Nanobody edits at an acidic site on AP-4-A phosphorylase

This site on AP-4-A phosphorylase, from an unclassified Candidatus Cloacimonadota organism, mixes glutamates with nonpolar residues along a helix and a neighboring strand. A binder has to cover the nonpolar surface without stripping water from carboxylates it cannot pair. Every structure and outcome here comes from structure prediction, and none from a binding measurement.

Target sequence: MNCPFCQIPEDKIIGENQHFFAIWDIHPISQGHCLIISKRHVEDFFALTPEEASSLHELAQETRELLAAKYQPKGFNLLMNCGASAGQSVFHFHLHIMPSYGGVMSGLKNIGRSLMQKFSGAL

Starting nanobody: QVQLQESGGGLVQAGGSLRLSCAASGHPSSLMAMGWFRQAPGKEREFVGAIRRVFGDASYADSVKDRFTISRDNAKNTVYLEMNNLKPEDTAVYYCAAGEGFGRGWRKDHYFDYWGQGTQVTVSS

Numbering runs sequentially along each chain and follows no antibody scheme. At the start, the nanobody's CDR1 and CDR2 lie against the helix, while CDR3 spans helix and strand. Each step edits the parent, the best nanobody so far.

Step 1 is R to L at position 104 in CDR3, where the arginine's backbone hydrogen bonds to that of target E16. The variant outperforms the parent in silico and replaces it. Leucine keeps the bond and also rests against target N17, so added packing probably matters more here than a charge with no steady partner.

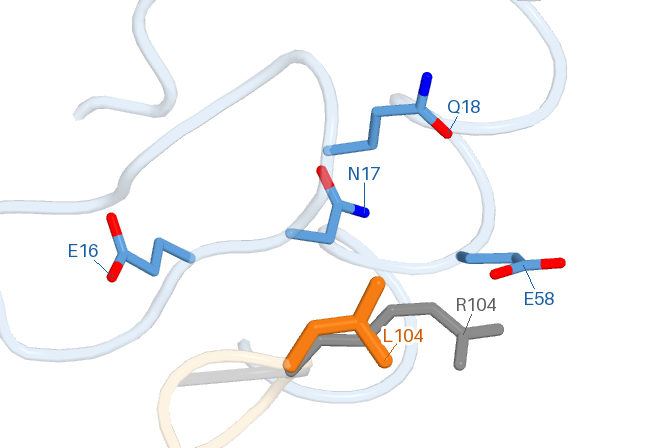
R to L at position 104 near target E16 and N17, with the old side chain gray, the new one orange and target residues blue. In every panel, a dashed line is a polar contact in that particular model; only those that persist from model to model count as bonds in the text.

Step 2 combines S to A at position 29, G to D at 101, F to G at 102 and Y to H at 111. S29 grazes target A69, G101 grazes target I14, F102 sits between strand and helix, and Y111 contacts target I13 and E16. The set is predicted to destabilize the complex greatly and is dropped. No reliable pose emerges. Losing the F102 ring is a plausible cause, though this step cannot separate the edits.

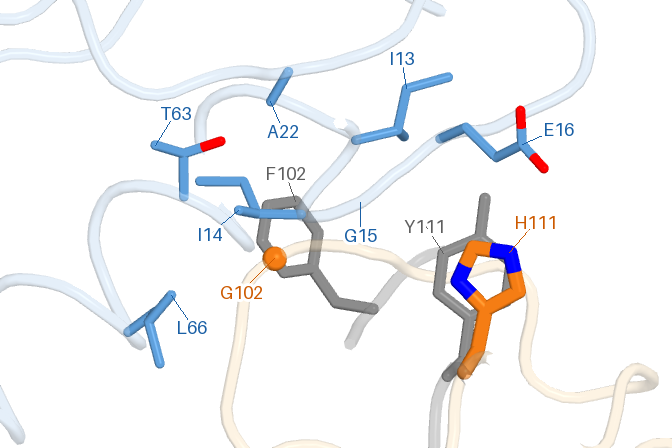
F to G at position 102 and Y to H at 111, overlaid on the parent's pose near target I13, I14, E16 and L66.

Step 3 is V to P at position 54 in CDR2, where valine lies against target E62 and E65. It underperforms badly in silico, and valine stays. The model finds no convincing placement, perhaps because proline restricts the backbone and distorts the loop facing the helix.

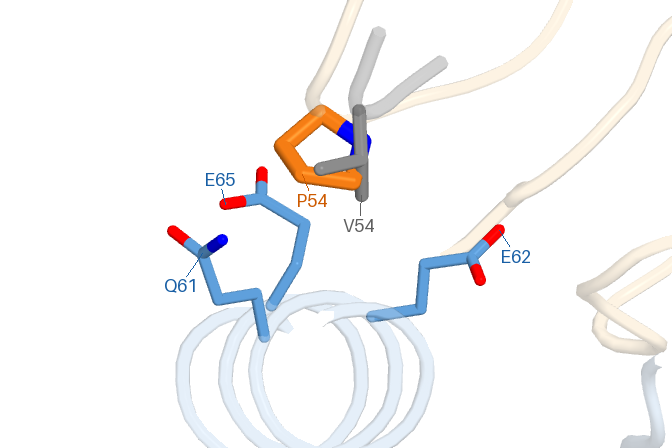
V to P at position 54, with target Q61, E62 and E65.

Step 4 is F to Q at position 102. Phenylalanine contacts target I14, G15, A22, L59, E62, T63 and L66, and its backbone pairs with target I14 and E16. Strong destabilization is predicted, so the parent stands. The variant has no dependable pose. Glutamine could offer the same backbone bonds, which suggests that this largely nonpolar pocket needs the ring's bulk and hydrophobicity.

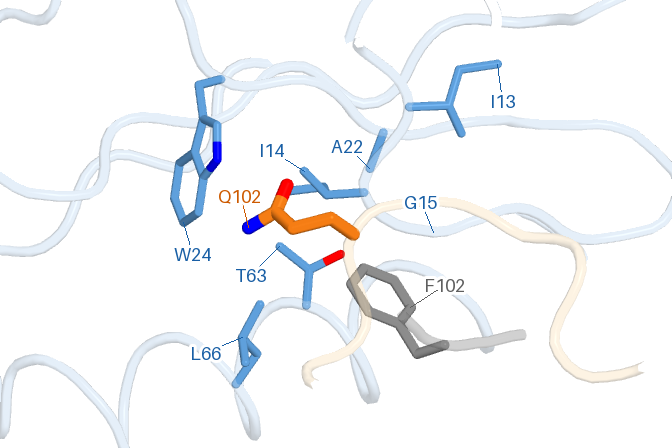
F to Q at position 102, overlaid on the parent's pose among target I14, A22, T63 and L66.

Step 5 pairs E to D at position 100 with K to R at 108. E100 touches target L66 and forms a salt bridge with target K70, while K108 pairs with target E10 and E16. The variant underperforms by a wide computed margin and is discarded. Its placement is uncertain. Both charges survive, so reach or shape probably matters at one or both positions.

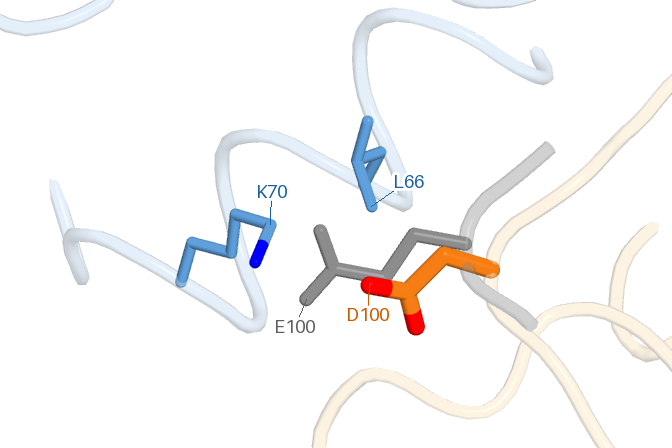
E to D at position 100, beside target L66 and K70.

Step 6 is R to P at position 52, whose arginine forms a salt bridge with target E62. The edit is predicted to destabilize the complex and is not kept. Proline makes no lasting contact. Binder L104 gains target Q18, but F102 loses target A22 and G103 its bond to target E62, suggesting that the cost extends from the missing charge into CDR3.

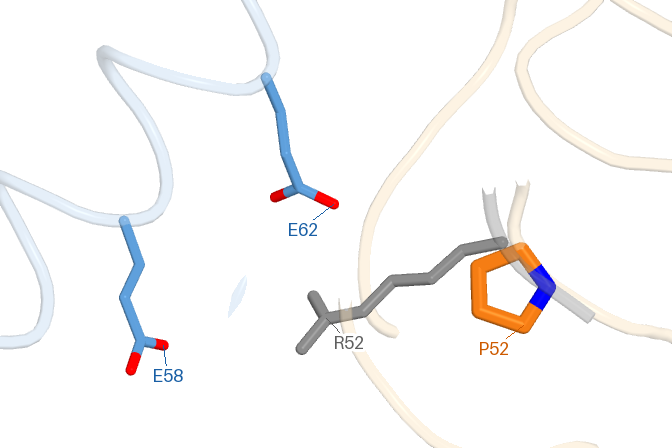
R to P at position 52, with target E58 and E62.

Step 7 is G to R at position 105, where glycine only brushes target E16. Predicted to stabilize the complex, this edit joins the parent. Arginine lies along target I13 through E16, hydrogen bonds to the I13 backbone and forms a salt bridge with E16. Binder Y111 also gains a bond to target E10. A long cationic side chain likely suits this acidic stretch by supplying both packing and charge.

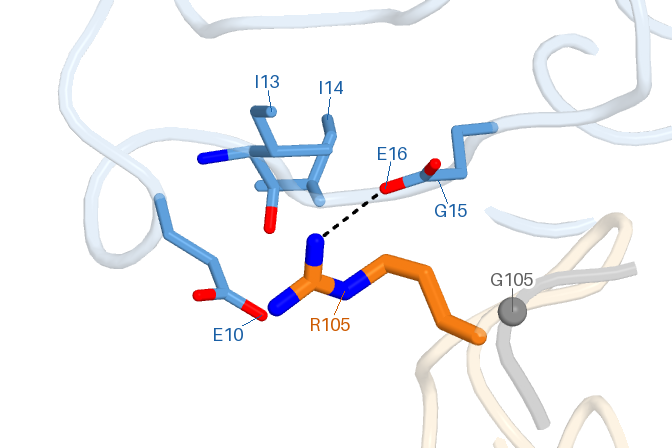
G to R at position 105, with target E10 and I13 through E16.

Step 8 is D to S at position 57, a CDR2 residue without persistent target contact. It underperforms in silico, so aspartate remains. Serine makes no contact either, and binder F55 loses its packing against target E62. The effect may be indirect, through loop shape.

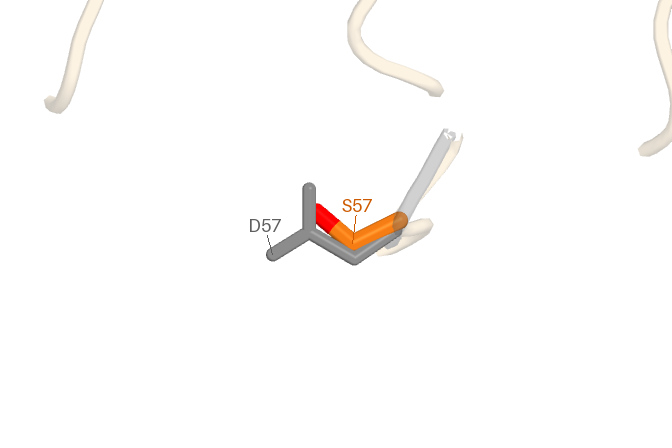
D to S at position 57, with no target residue near enough to draw.

Step 9 is G to T at position 103, where the glycine backbone hydrogen bonds to target E62. The prediction is a large destabilization, and the parent is unchanged. There is no trustworthy pose to explain it, although a branched side chain may fit poorly in this parent's version of the loop.

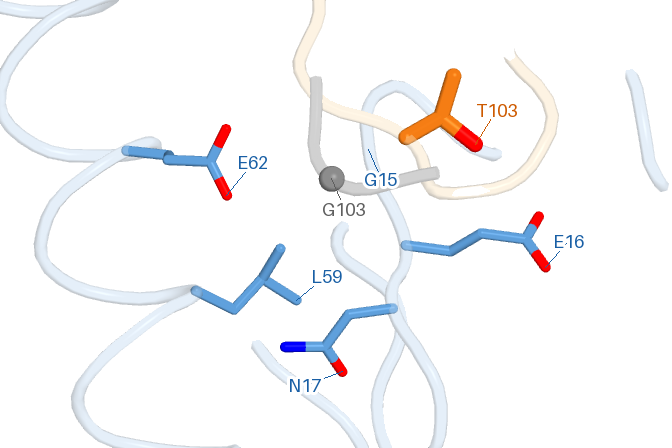
G to T at position 103, overlaid on the parent's pose near target E16, L59 and E62.

Step 10 combines S to V at position 30, A to T at 58, G to L at 101 and G to T at 103. S30 skims target L66, A69 and K70, A58 has no regular contact, G101 skims target I14, and G103 bonds to target E62. Together they outperform the parent in silico, and all are carried forward. V30 packs against target A69 and K70, L101 covers target I14, and T103 hydrogen bonds to target E16, while T58 stays uninvolved. Binder R52 trades its salt bridge with target E58 for a bond to the E16 backbone, and binder E100 and F102 each lose some packing. The new nonpolar contacts may help, but no single edit can be credited. Set beside step 9, this shows that the effect of T103 depends on the surrounding sequence.

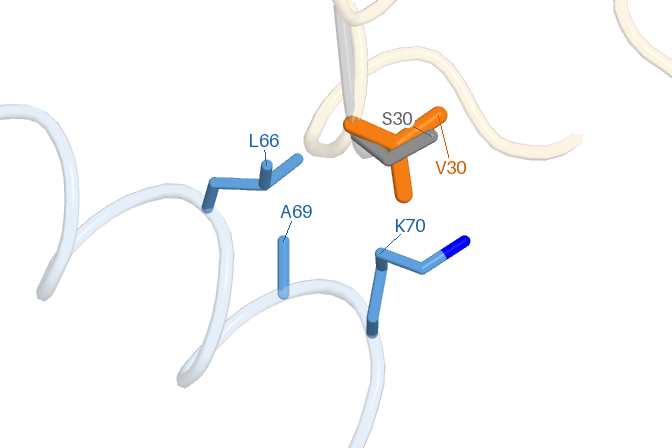
S to V at position 30, with target L66, A69 and K70.

Step 11 is Y to Q at position 111 with F to Y at 112. Y111 touches and hydrogen bonds to target E10, whereas F112 has no settled contact. The pair is predicted to stabilize the complex and is kept. Neither new residue engages the target. Binder T103 exchanges its bond to target E16 for packing on I13, L104 gains a backbone bond to target E16, and R105 swaps its salt bridge with target E10 for a bond to that residue's backbone. The benefit may come from CDR3 resettling.

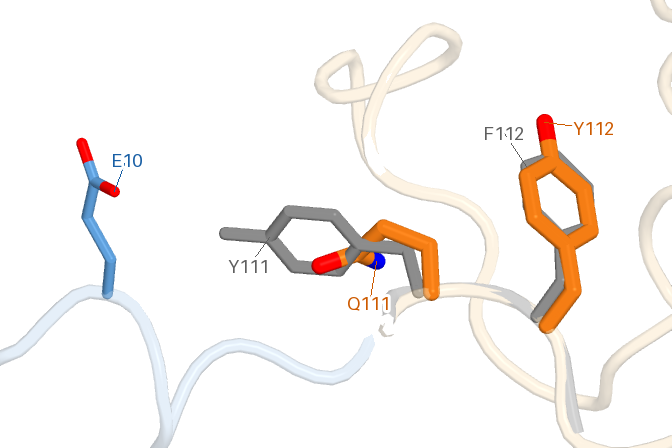
Y to Q at position 111 and F to Y at 112, with target E10.

Step 12 is E to Y at position 100, the salt bridge partner of target K70. In silico it underperforms severely, and glutamate is retained. No clear binding arrangement is found. Together with step 5, this suggests that the position needs both a negative charge and glutamate's reach, though tyrosine's bulk could also interfere.

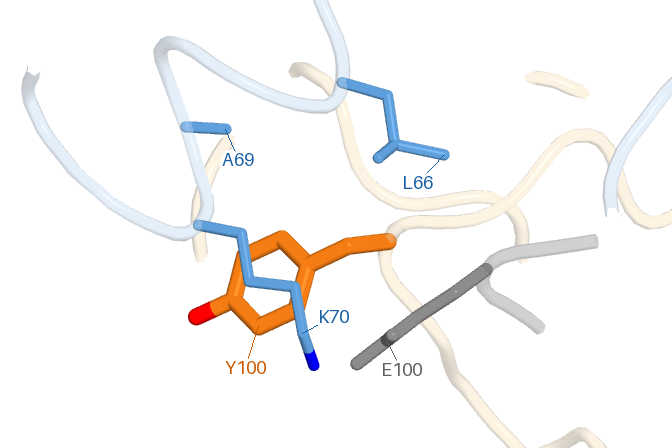
E to Y at position 100, near target L66, A69 and K70.

Step 13 is R to Y at position 107 with H to S at 110, neither of which consistently touches the target. The variant outperforms in silico and becomes the parent. The new residues also stay clear, but binder E100 regains target L66 and binder K108 forms a salt bridge with target E10. An indirect effect on the loop seems likely, from either edit or both.

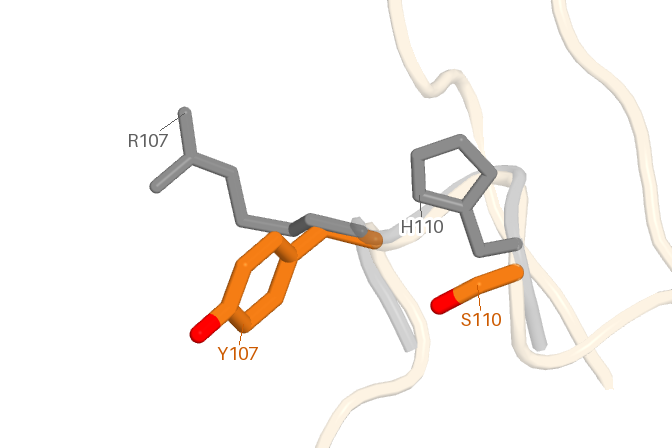
R to Y at position 107 and H to S at 110, with no target residue near enough to draw.

Step 14 is L to Y at position 101, where leucine rests on target I14. The model predicts a less stable complex, so leucine stays. Tyrosine touches the same residue, and the contacts do not explain the difference.

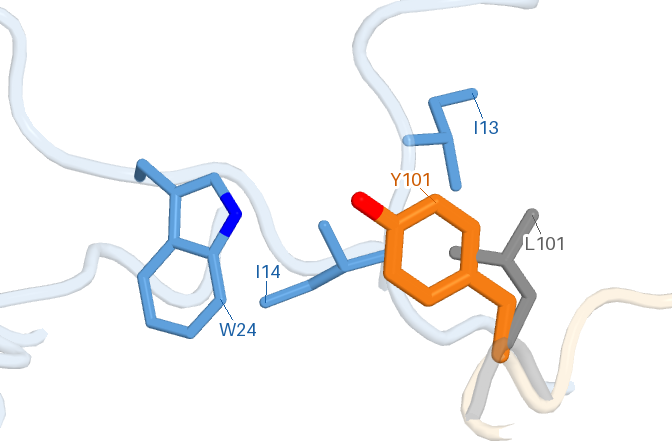
L to Y at position 101, with target I13, I14 and W24.

Step 15 combines S to L at position 29, V to I at 30, M to K at 32 and R to L at 53. S29 brushes target A69, V30 meets target A69 and K70, M32 covers target E62, E65 and L66, and R53 pairs with target E65. The set is predicted to destabilize the complex sharply and is dropped. The nanobody cannot be placed reliably. Removing a salt bridge or putting charge into methionine's packing site could each contribute.

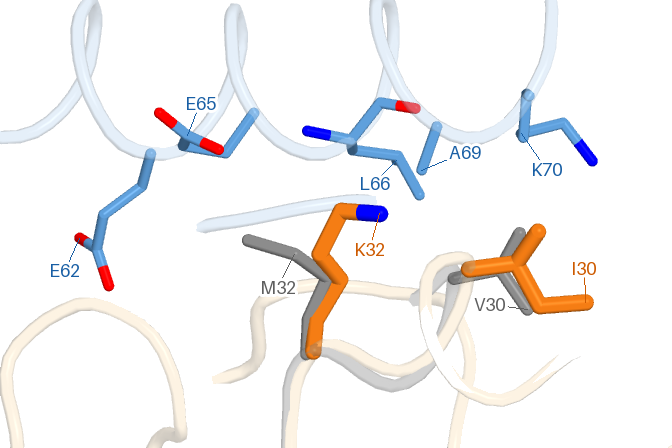
M to K at position 32 and V to I at 30, overlaid on the parent's pose by target E62, E65, L66 and K70.

Step 16 is F to H at position 55, whose ring lies on target E58, Q61 and E62. Predicted stability is about the same, and the parent keeps phenylalanine. Histidine preserves the packing and adds hydrogen bonds to target Q61 and the E58 backbone. These may only repay the cost of taking polar groups out of water.

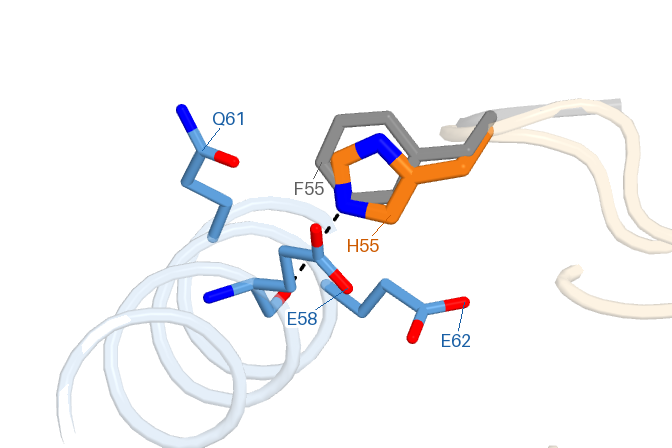
F to H at position 55, with target E58, Q61 and E62.

Step 17 is T to R at position 103, where threonine contacts target I13. The edit underperforms in silico and is left out. Arginine bonds to the backbones of target E10 and I13 and touches E16, but binder R105 and K108 lose salt bridges with target E16 and E10 respectively, and binder E100 leaves target L66. Another cation probably competes with those already serving this patch.

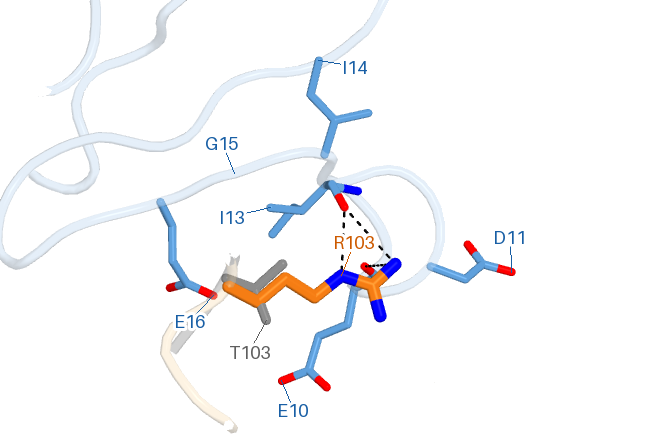
T to R at position 103, with target E10, I13 and E16.

The best design is the parent made in step 13, carrying the edits of steps 1, 7, 10, 11 and 13. It far outperforms the start in silico, and its interface is predicted with confidence.

Final nanobody: QVQLQESGGGLVQAGGSLRLSCAASGHPSVLMAMGWFRQAPGKEREFVGAIRRVFGDTSYADSVKDRFTISRDNAKNTVYLEMNNLKPEDTAVYYCAAGELFTLRWYKDSQYDYWGQGTQVTVSS

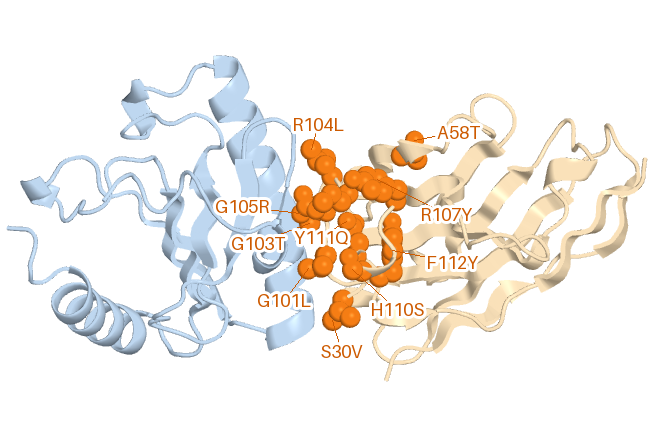
The final complex, with the target pale blue, the nanobody pale orange and side chains that differ from the start as orange spheres.

The predictions favor a binder with F102 seated between the target's helix and strand, its backbone paired with target I14 and E16. Moderate nonpolar side chains at binder positions 30, 32, 54, 101 and 104 extend the packing, and either phenylalanine or histidine serves at 55. Around them, the favored design matches charges individually: binder R52 to target E62, R53 to E65, E100 to K70, R105 to E10 and E16, and K108 to E10.

The predictions argue against a small or polar residue at binder position 102, proline at 52 or 54, replacing E100, tyrosine at 101, serine at 57 and an extra arginine at 103. They favor T103 only in combination with other edits, and they suggest that CDR3 residues outside the interface are worth varying too.